The target is UPF0260 protein Swit_2819 from Rhizorhabdus wittichii.

Target sequence: MTGDKPFWETKRLDEMTRAEWESLCDGCGKCCLHKLEDEETGELMATNVACRLLDRRTGLCKDYKHRRTFVPECVRLTPRVLREIDWLPSTCAYRLLDEGQPLPDWHPLVSGDPESVHKAGVSVRGWTVSEDEAGDLEHHLVDRQL

Starting minibinder sequence: SRRARLLAALERALRRFDQMREEEERMMEDIREWLRRVREEGEDLESVLYRIDRRVDRFMREYEKLVELFMRIVEALREYLAARRAAGQ

In silico complex, binder last:
Amino acid sequence: MTGDKPFWETKRLDEMTRAEWESLCDGCGKCCLHKLEDEETGELMATNVACRLLDRRTGLCKDYKHRRTFVPECVRLTPRVLREIDWLPSTCAYRLLDEGQPLPDWHPLVSGDPESVHKAGVSVRGWTVSEDEAGDLEHHLVDRQL
Amino acid sequence: SRRARLLAALERALRRFDQMREEEERMMEDIREWLRRVREEGEDLESVLYRIDRRVDRFMREYEKLVELFMRIVEALREYLAARRAAGQ
């Protein structure tokens, strides 16, 4: 093992540059799937319906810089916000690192391959639909843990 | 049906409790390893305590929300049974 550890093992989240911070996103896309709340119980249930700005092949936002113009409720992840939310997928690098866990083998920063998240079956690729095509969300419930 | 939907919700909540148990076990294993690194490898204790705080806080918040959901489902089932009795079923 060399003495040169990667930035995600040596820096606190609030010490990262913007470029380092943004590179943590693995492109899984799951945080951009719509959820449906059960009116009686309040349960949030997963759907396979993706935000219209999500590129479902890459798992990345098509217009990241202007996303809040089109989707004002879109959450901007920062180290502060991360401490306040609990709905990120269990595989999300931001969540894993905030919790002191390593990045998984299939994370693009570890594997060197941007396709590894998709090949591992972690991403939205291949089973999701765009909100522009989906119709009623209640017909798109999935039995998947995000 | 309402009954089937609520029973399915209860089963989903139980599976989530199982997952939280597994997460708790992993959390404790990781904390033990971090503490070993502090003792044996000179890992910074302040950094490890910060990680412990973040890890435990997120777990506890998720667990609390799961308990709240579970109890709402139980209450909804009680309401279903009361409505069924009122209807003579």

All structures and binding outcomes here are computed predictions, not measurements.

## Step 1: position 6

Q: What happens on swapping the binder's leucine 6 to glutamine, in the first helix?

A: The swap is predicted to weaken binding. Leu6 rests against the target's Glu40, and with glutamine the model cannot place the binder reliably. A nonpolar side chain may help seat this end of the helix. The starting design remains the reference, the best so far.

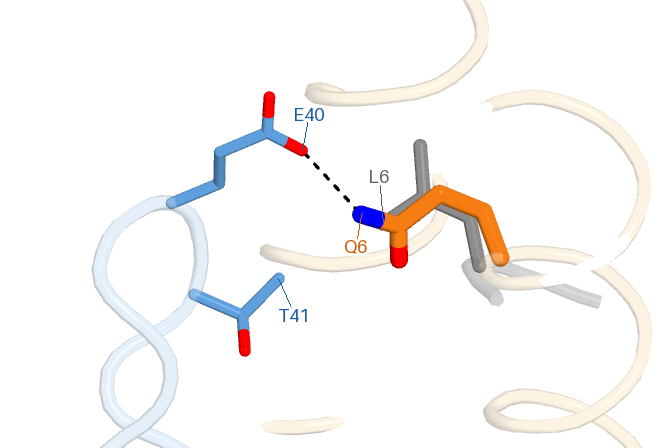
Leucine 6 to glutamine near the target's Glu40 and Thr41, with the old side chain gray, the new one orange and target residues blue. Here and below, any dashes link polar atoms that lie close in one sampled model; the discussion ignores those that don't recur across predictions.

## Step 2: position 50

Q: How does the binder fare with tyrosine 50 to arginine, in the second helix?

A: Predicted binding is about the same, so the reference stays. Tyr50 lies against the target's Arg12, and arginine replaces that contact with a close approach of positive charges. Any repulsion seems small or offset by shifts elsewhere.

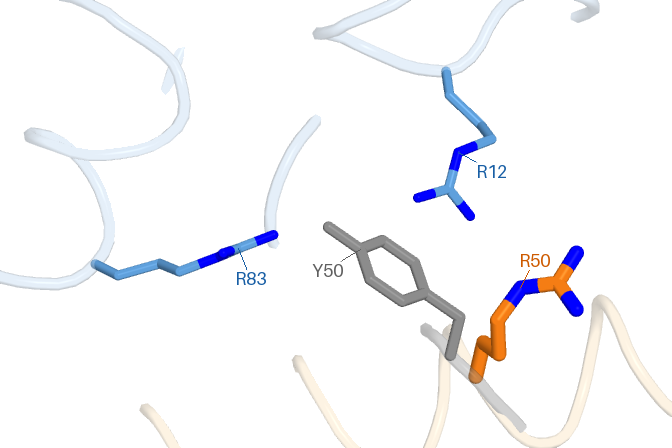
Tyrosine 50 to arginine, with the target's Arg12 and Arg83.

## Step 3: position 76

Q: What comes of alanine 76 to asparagine, late in the binder's second helix?

A: The result is a poorer predicted binder and is set aside. Ala76 sits against the target's Glu40, while asparagine hydrogen bonds to that residue's backbone. The new bond may not repay the cost of fitting a larger, polar group where a methyl sufficed.

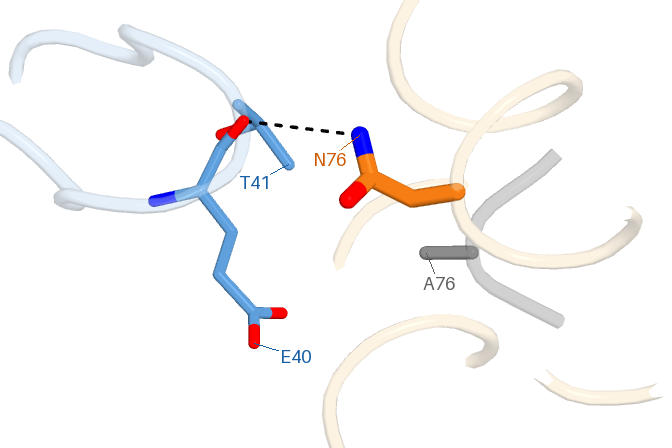
Alanine 76 to asparagine, with the target's Glu40 and Thr41.

## Step 4: position 34

Q: What does tryptophan 34 to leucine do in the binder's first helix?

A: It leaves predicted binding essentially unchanged and is not kept. Trp34 leans on the target's Gly100, whereas leucine finds no lasting partner. The large ring's contact therefore appears to contribute little.

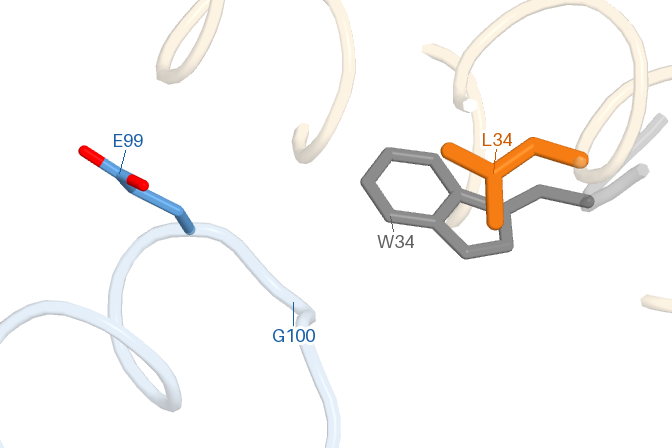
Tryptophan 34 to leucine, with the target's Glu99 and Gly100.

## Step 5: position 62

Q: What is the effect of glutamate 62 to tyrosine, midway along the binder's second helix?

A: It is computed to be slightly favorable, and Tyr62 enters the reference. Glutamate forms a salt bridge with the target's Arg95, while tyrosine lies against both Arg95 and Asp86. An aromatic ring can cover the surfaces of charged side chains, which here seems worth a little more than pairing charges.

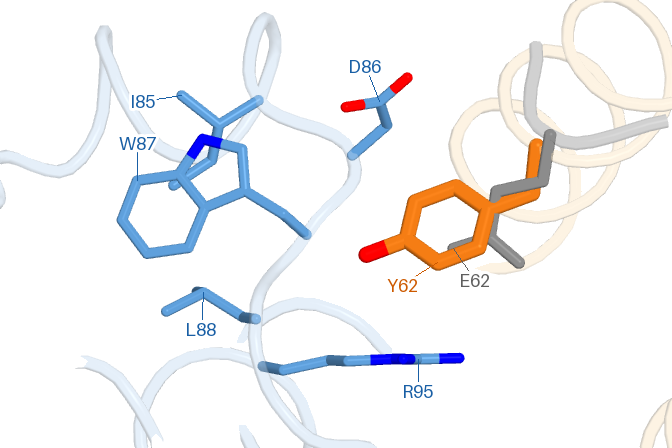
Glutamate 62 to tyrosine, with the target's Ile85, Asp86, Trp87, Leu88 and Arg95.

## Step 6: position 61

Q: What follows from reversing the neighboring binder charge, arginine 61 to glutamate?

A: The design is about as likely to bind, by the model, and the reference stands. Arg61 hydrogen bonds to the backbone of the target's Arg83 and rests on Glu84, while glutamate only grazes Arg83. Arginine's contacts seem dispensable, though new ones near the target's C-terminus may compensate.

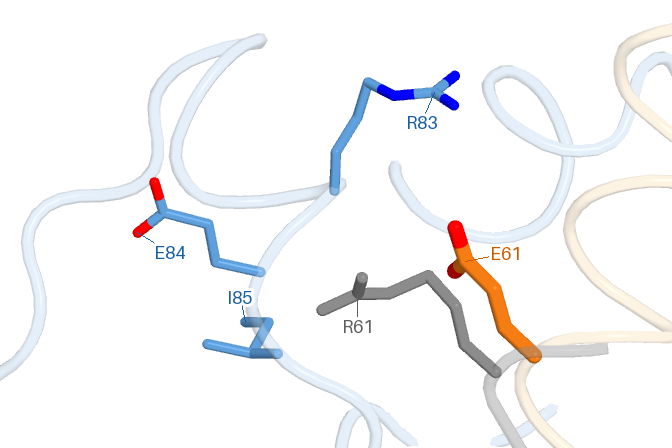
Arginine 61 to glutamate, with the target's Arg83, Glu84 and Ile85.

## Step 7: position 61

Q: And what of arginine 61 to tryptophan at the same binder site?

A: This swap is predicted to strengthen binding, and Trp61 joins Tyr62 in the reference. The hydrogen bond to the target's Arg83 backbone is gone, but the ring spreads across Arg83, Glu84, Ile85 and Asp86. That broad coverage probably explains the gain, perhaps helped by new hydrogen bonds from the binder's Arg54 and Arg55 to the target's Asp98, Glu99 and Gln101.

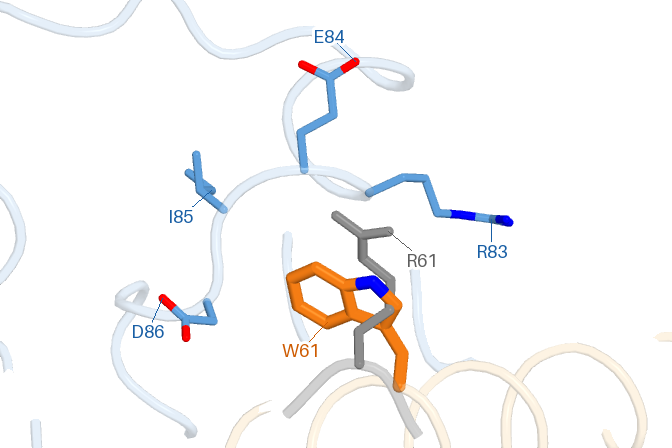
Arginine 61 to tryptophan, with the target's Arg83 through Asp86.

## Step 8: position 62

Q: With Trp61 in the binder, what does tyrosine 62 to glutamate do?

A: It is predicted to destabilize the complex greatly, so Tyr62 stays. Tyrosine now hydrogen bonds to the target's Arg95 as well as covering it and Asp86. Glutamate restores the Arg95 salt bridge but sits near the target's negative Glu99. The loss exceeds the gain in step 5, suggesting that tyrosine matters more beside Trp61.

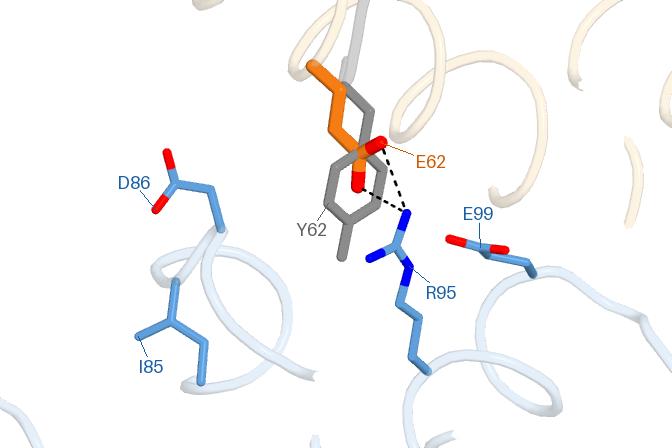
Tyrosine 62 to glutamate, with the target's Ile85, Asp86, Arg95 and Glu99.

## Step 9: position 30

Q: How does aspartate 30 to leucine play out in the binder's first helix?

A: It is computed to be roughly neutral and is not adopted. Aspartate just brushes the target's Gln101, while leucine settles against Gln101 and Pro102. Losses elsewhere, including the salt bridge from the binder's Arg15 to the target's Asp143, may cancel the added packing.

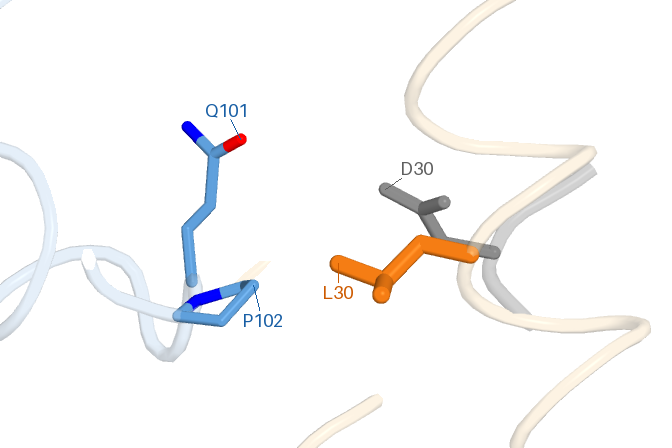
Aspartate 30 to leucine, with the target's Gln101 and Pro102.

## Step 10: position 34

Q: What if the binder's first helix takes a charge, through tryptophan 34 to aspartate?

A: The design is a slightly better predicted binder, and Asp34 is carried forward in the reference. Tryptophan by now only skims the target's Gly100, and aspartate makes no persistent contact with the target. The contacts do not explain this small gain.

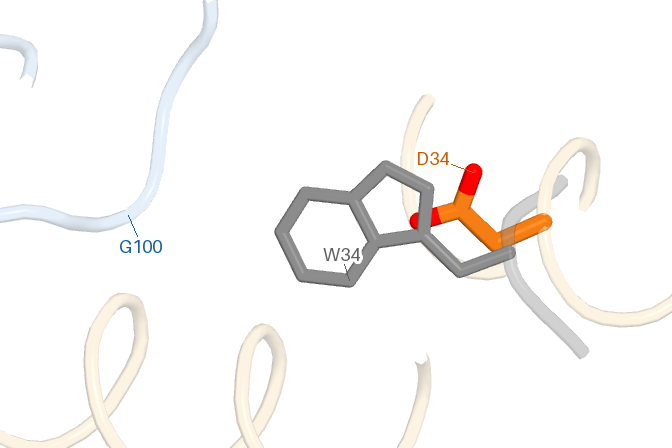
Tryptophan 34 to aspartate, with the target's Gly100.

## Step 11: position 62

Q: How does the binder respond to tyrosine 62 to glutamine?

A: It is far less likely to bind, by the model, and the swap is dropped. Tyrosine covers the target's Asp86 and Arg95 and hydrogen bonds to the latter, but glutamine hardly reaches either. The binder's Arg58 also loses its salt bridge to the target's Asp98. Since glutamine is neutral, the missing ring is a likelier cause than charge repulsion.

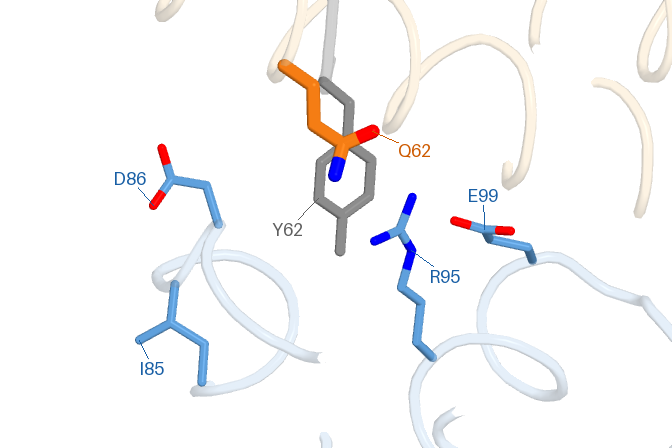
Tyrosine 62 to glutamine, with the target's Ile85, Asp86, Arg95 and Glu99.

## Step 12: position 62

Q: What does tyrosine 62 to glutamate do now that the binder carries Asp34?

A: It is again computed to be strongly unfavorable, and the reference holds. Without tyrosine's hold on the target's Asp86 and Arg95, the model finds no dependable arrangement, so glutamate's contacts cannot be read. The result supports a need for the ring here.

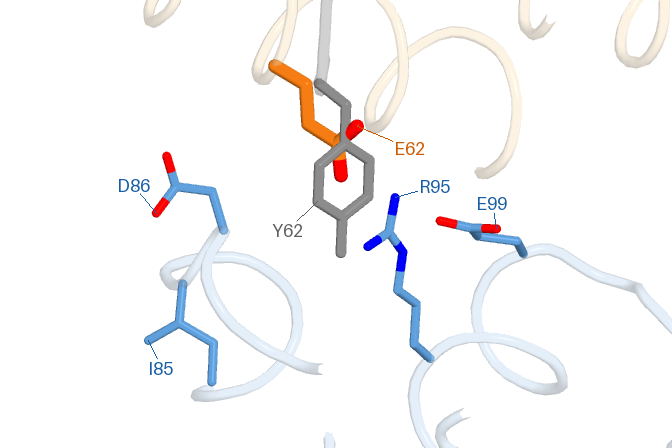
Tyrosine 62 to glutamate, shown with the target's Ile85, Asp86, Arg95 and Glu99.

## Step 13: position 55

Q: What results from arginine 55 to histidine in the binder's second helix?

A: The swap is predicted to weaken binding sharply, so Arg55 remains. Arginine lies along the target's Gln101 and hydrogen bonds to it, while its backbone bonds to that of Glu99. Histidine is shorter and mostly uncharged, and may not reach as well, but this variant's placement is too uncertain to tell.

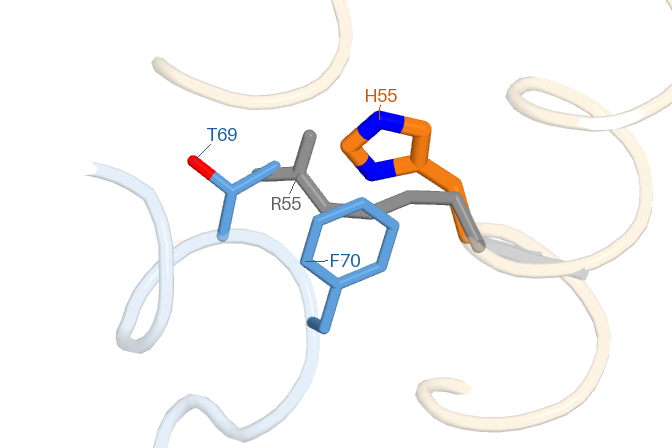
Arginine 55 to histidine, with the old binder laid onto the new pose and the target's Thr69 and Phe70 drawn.

## Step 14: position 56

Q: What about the next binder residue, with valine 56 to serine?

A: This gives a poorer predicted binder and is not kept. Neither side chain has a steady partner on the target, so direct contacts offer no explanation. Valine may support the binder's own fold, which would fit the loss of the neighboring Arg55's hydrogen bond to the target's Gln101.

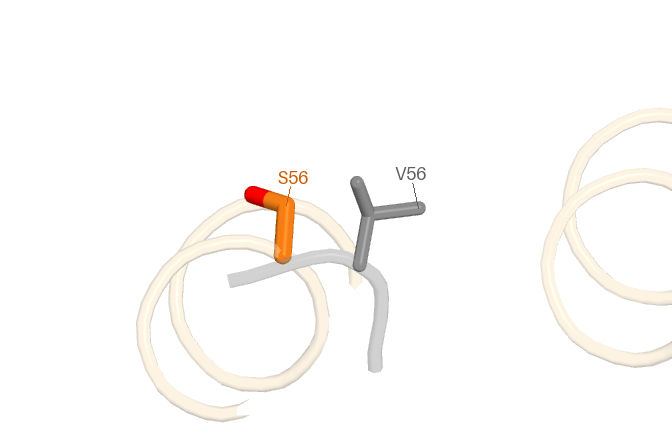
Valine 56 to serine, with no target residue close enough to draw.

## Step 15: position 15

Q: What does arginine 15 to histidine do in the binder's first helix?

A: It is predicted to destabilize the complex, leaving the reference as it is. Arg15 forms a salt bridge with the target's Asp143, whereas histidine has no lasting target contact. It probably lacks both the length and the charge to pair with that carboxylate.

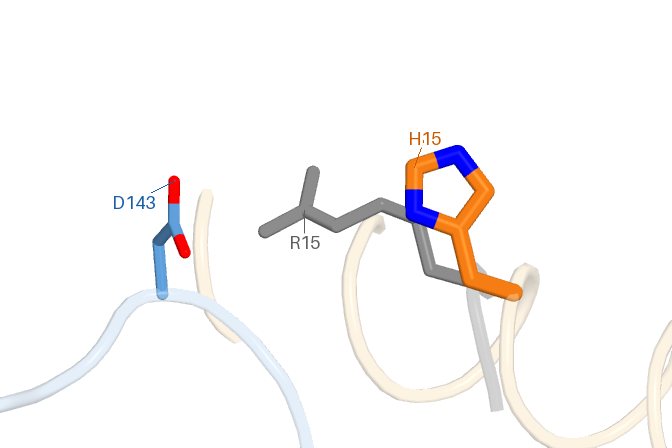
Arginine 15 to histidine, with the target's Asp143.

## Step 16: position 61

Q: How does the binder fare with tryptophan 61 to valine?

A: It is less likely to bind, by the model, so Trp61 is retained. Tryptophan spans the target's Arg83 through Asp86, and valine keeps none of those contacts. Being nonpolar is apparently not enough, as this stretch seems to reward a large, flat surface.

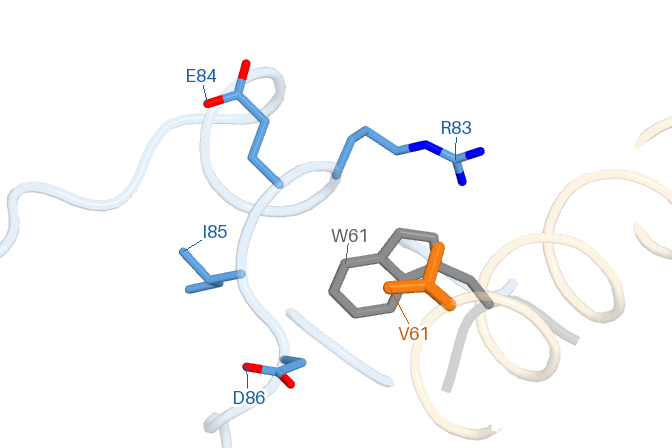
Tryptophan 61 to valine, with the target's Arg83 through Asp86.

## Step 17: position 15

Q: What comes of swapping the binder's arginine 15 to lysine?

A: Predicted binding hardly moves, and the reference keeps arginine. Lysine preserves the salt bridge to the target's Asp143. Set beside the histidine result, this suggests that either long, positive side chain can serve.

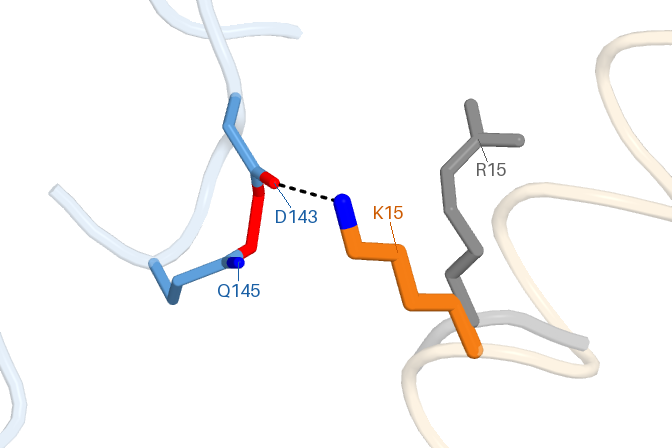
Arginine 15 to lysine, with the target's Asp143 and Gln145.

## Step 18: position 65

Q: What is the effect of lysine 65 to histidine in the binder's second helix?

A: It is computed to be highly unfavorable and is discarded. Lys65, salt bridged to the target's Asp86 in the starting design, now only grazes it, and histidine makes no steady contact. So small a local change does not explain the drop. Distant contacts also shift, with the binder's Leu6 leaving the target's Glu40 and its Arg15 leaving Asp143, so the binder may sit differently.

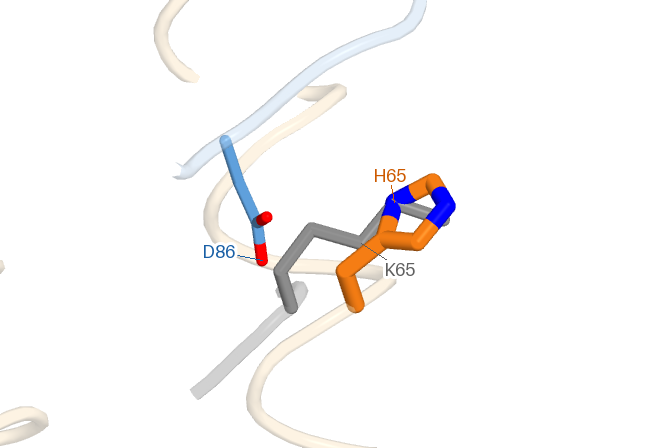
Lysine 65 to histidine, with the target's Asp86.

## The resulting design

The best design overall is the reference from step 10, carrying tryptophan 34 to aspartate, arginine 61 to tryptophan and glutamate 62 to tyrosine. It is a far better predicted binder than the start, though confidence in its modelled interface is only moderate.

Final sequence: SRRARLLAALERALRRFDQMREEEERMMEDIREDLRRVREEGEDLESVLYRIDRRVDRFMWYYEKLVELFMRIVEALREYLAARRAAGQ

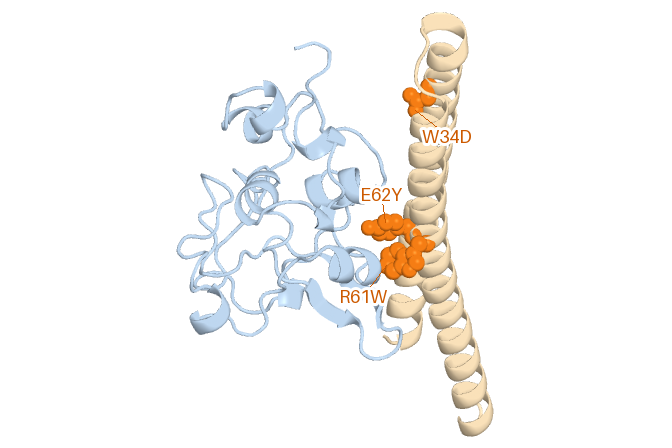
The whole final complex, with the target pale blue, the binder pale orange and the side chains that differ from the start as orange spheres.

## What this target wants from a binder

The predictions favor neighboring aromatic residues on the binder's second helix: Trp61 across the target's Arg83 through Asp86, and Tyr62 against its Asp86 and Arg95. They also favor arginine at binder position 55, reaching the target's Gln101, and arginine or lysine at 15, pairing with the target's Asp143. Further modelled salt bridges, never swapped directly, link the binder's Arg54 and Arg58 to the target's Asp98, and the binder's Arg2, Arg5 and Arg12 to the target's acidic patch of Asp38, Glu40 and Glu43.

Within the binder, the predictions favor keeping Leu6, Val56 and Ala76 over the polar replacements tried, and keeping Lys65. Positions 30, 34 and 50 appear tolerant, with a slight preference for aspartate at 34. The choices to avoid, by the model, are glutamate or glutamine at 62, a small side chain such as valine at 61, and histidine in place of the long, positive residues at 15, 55 and 65.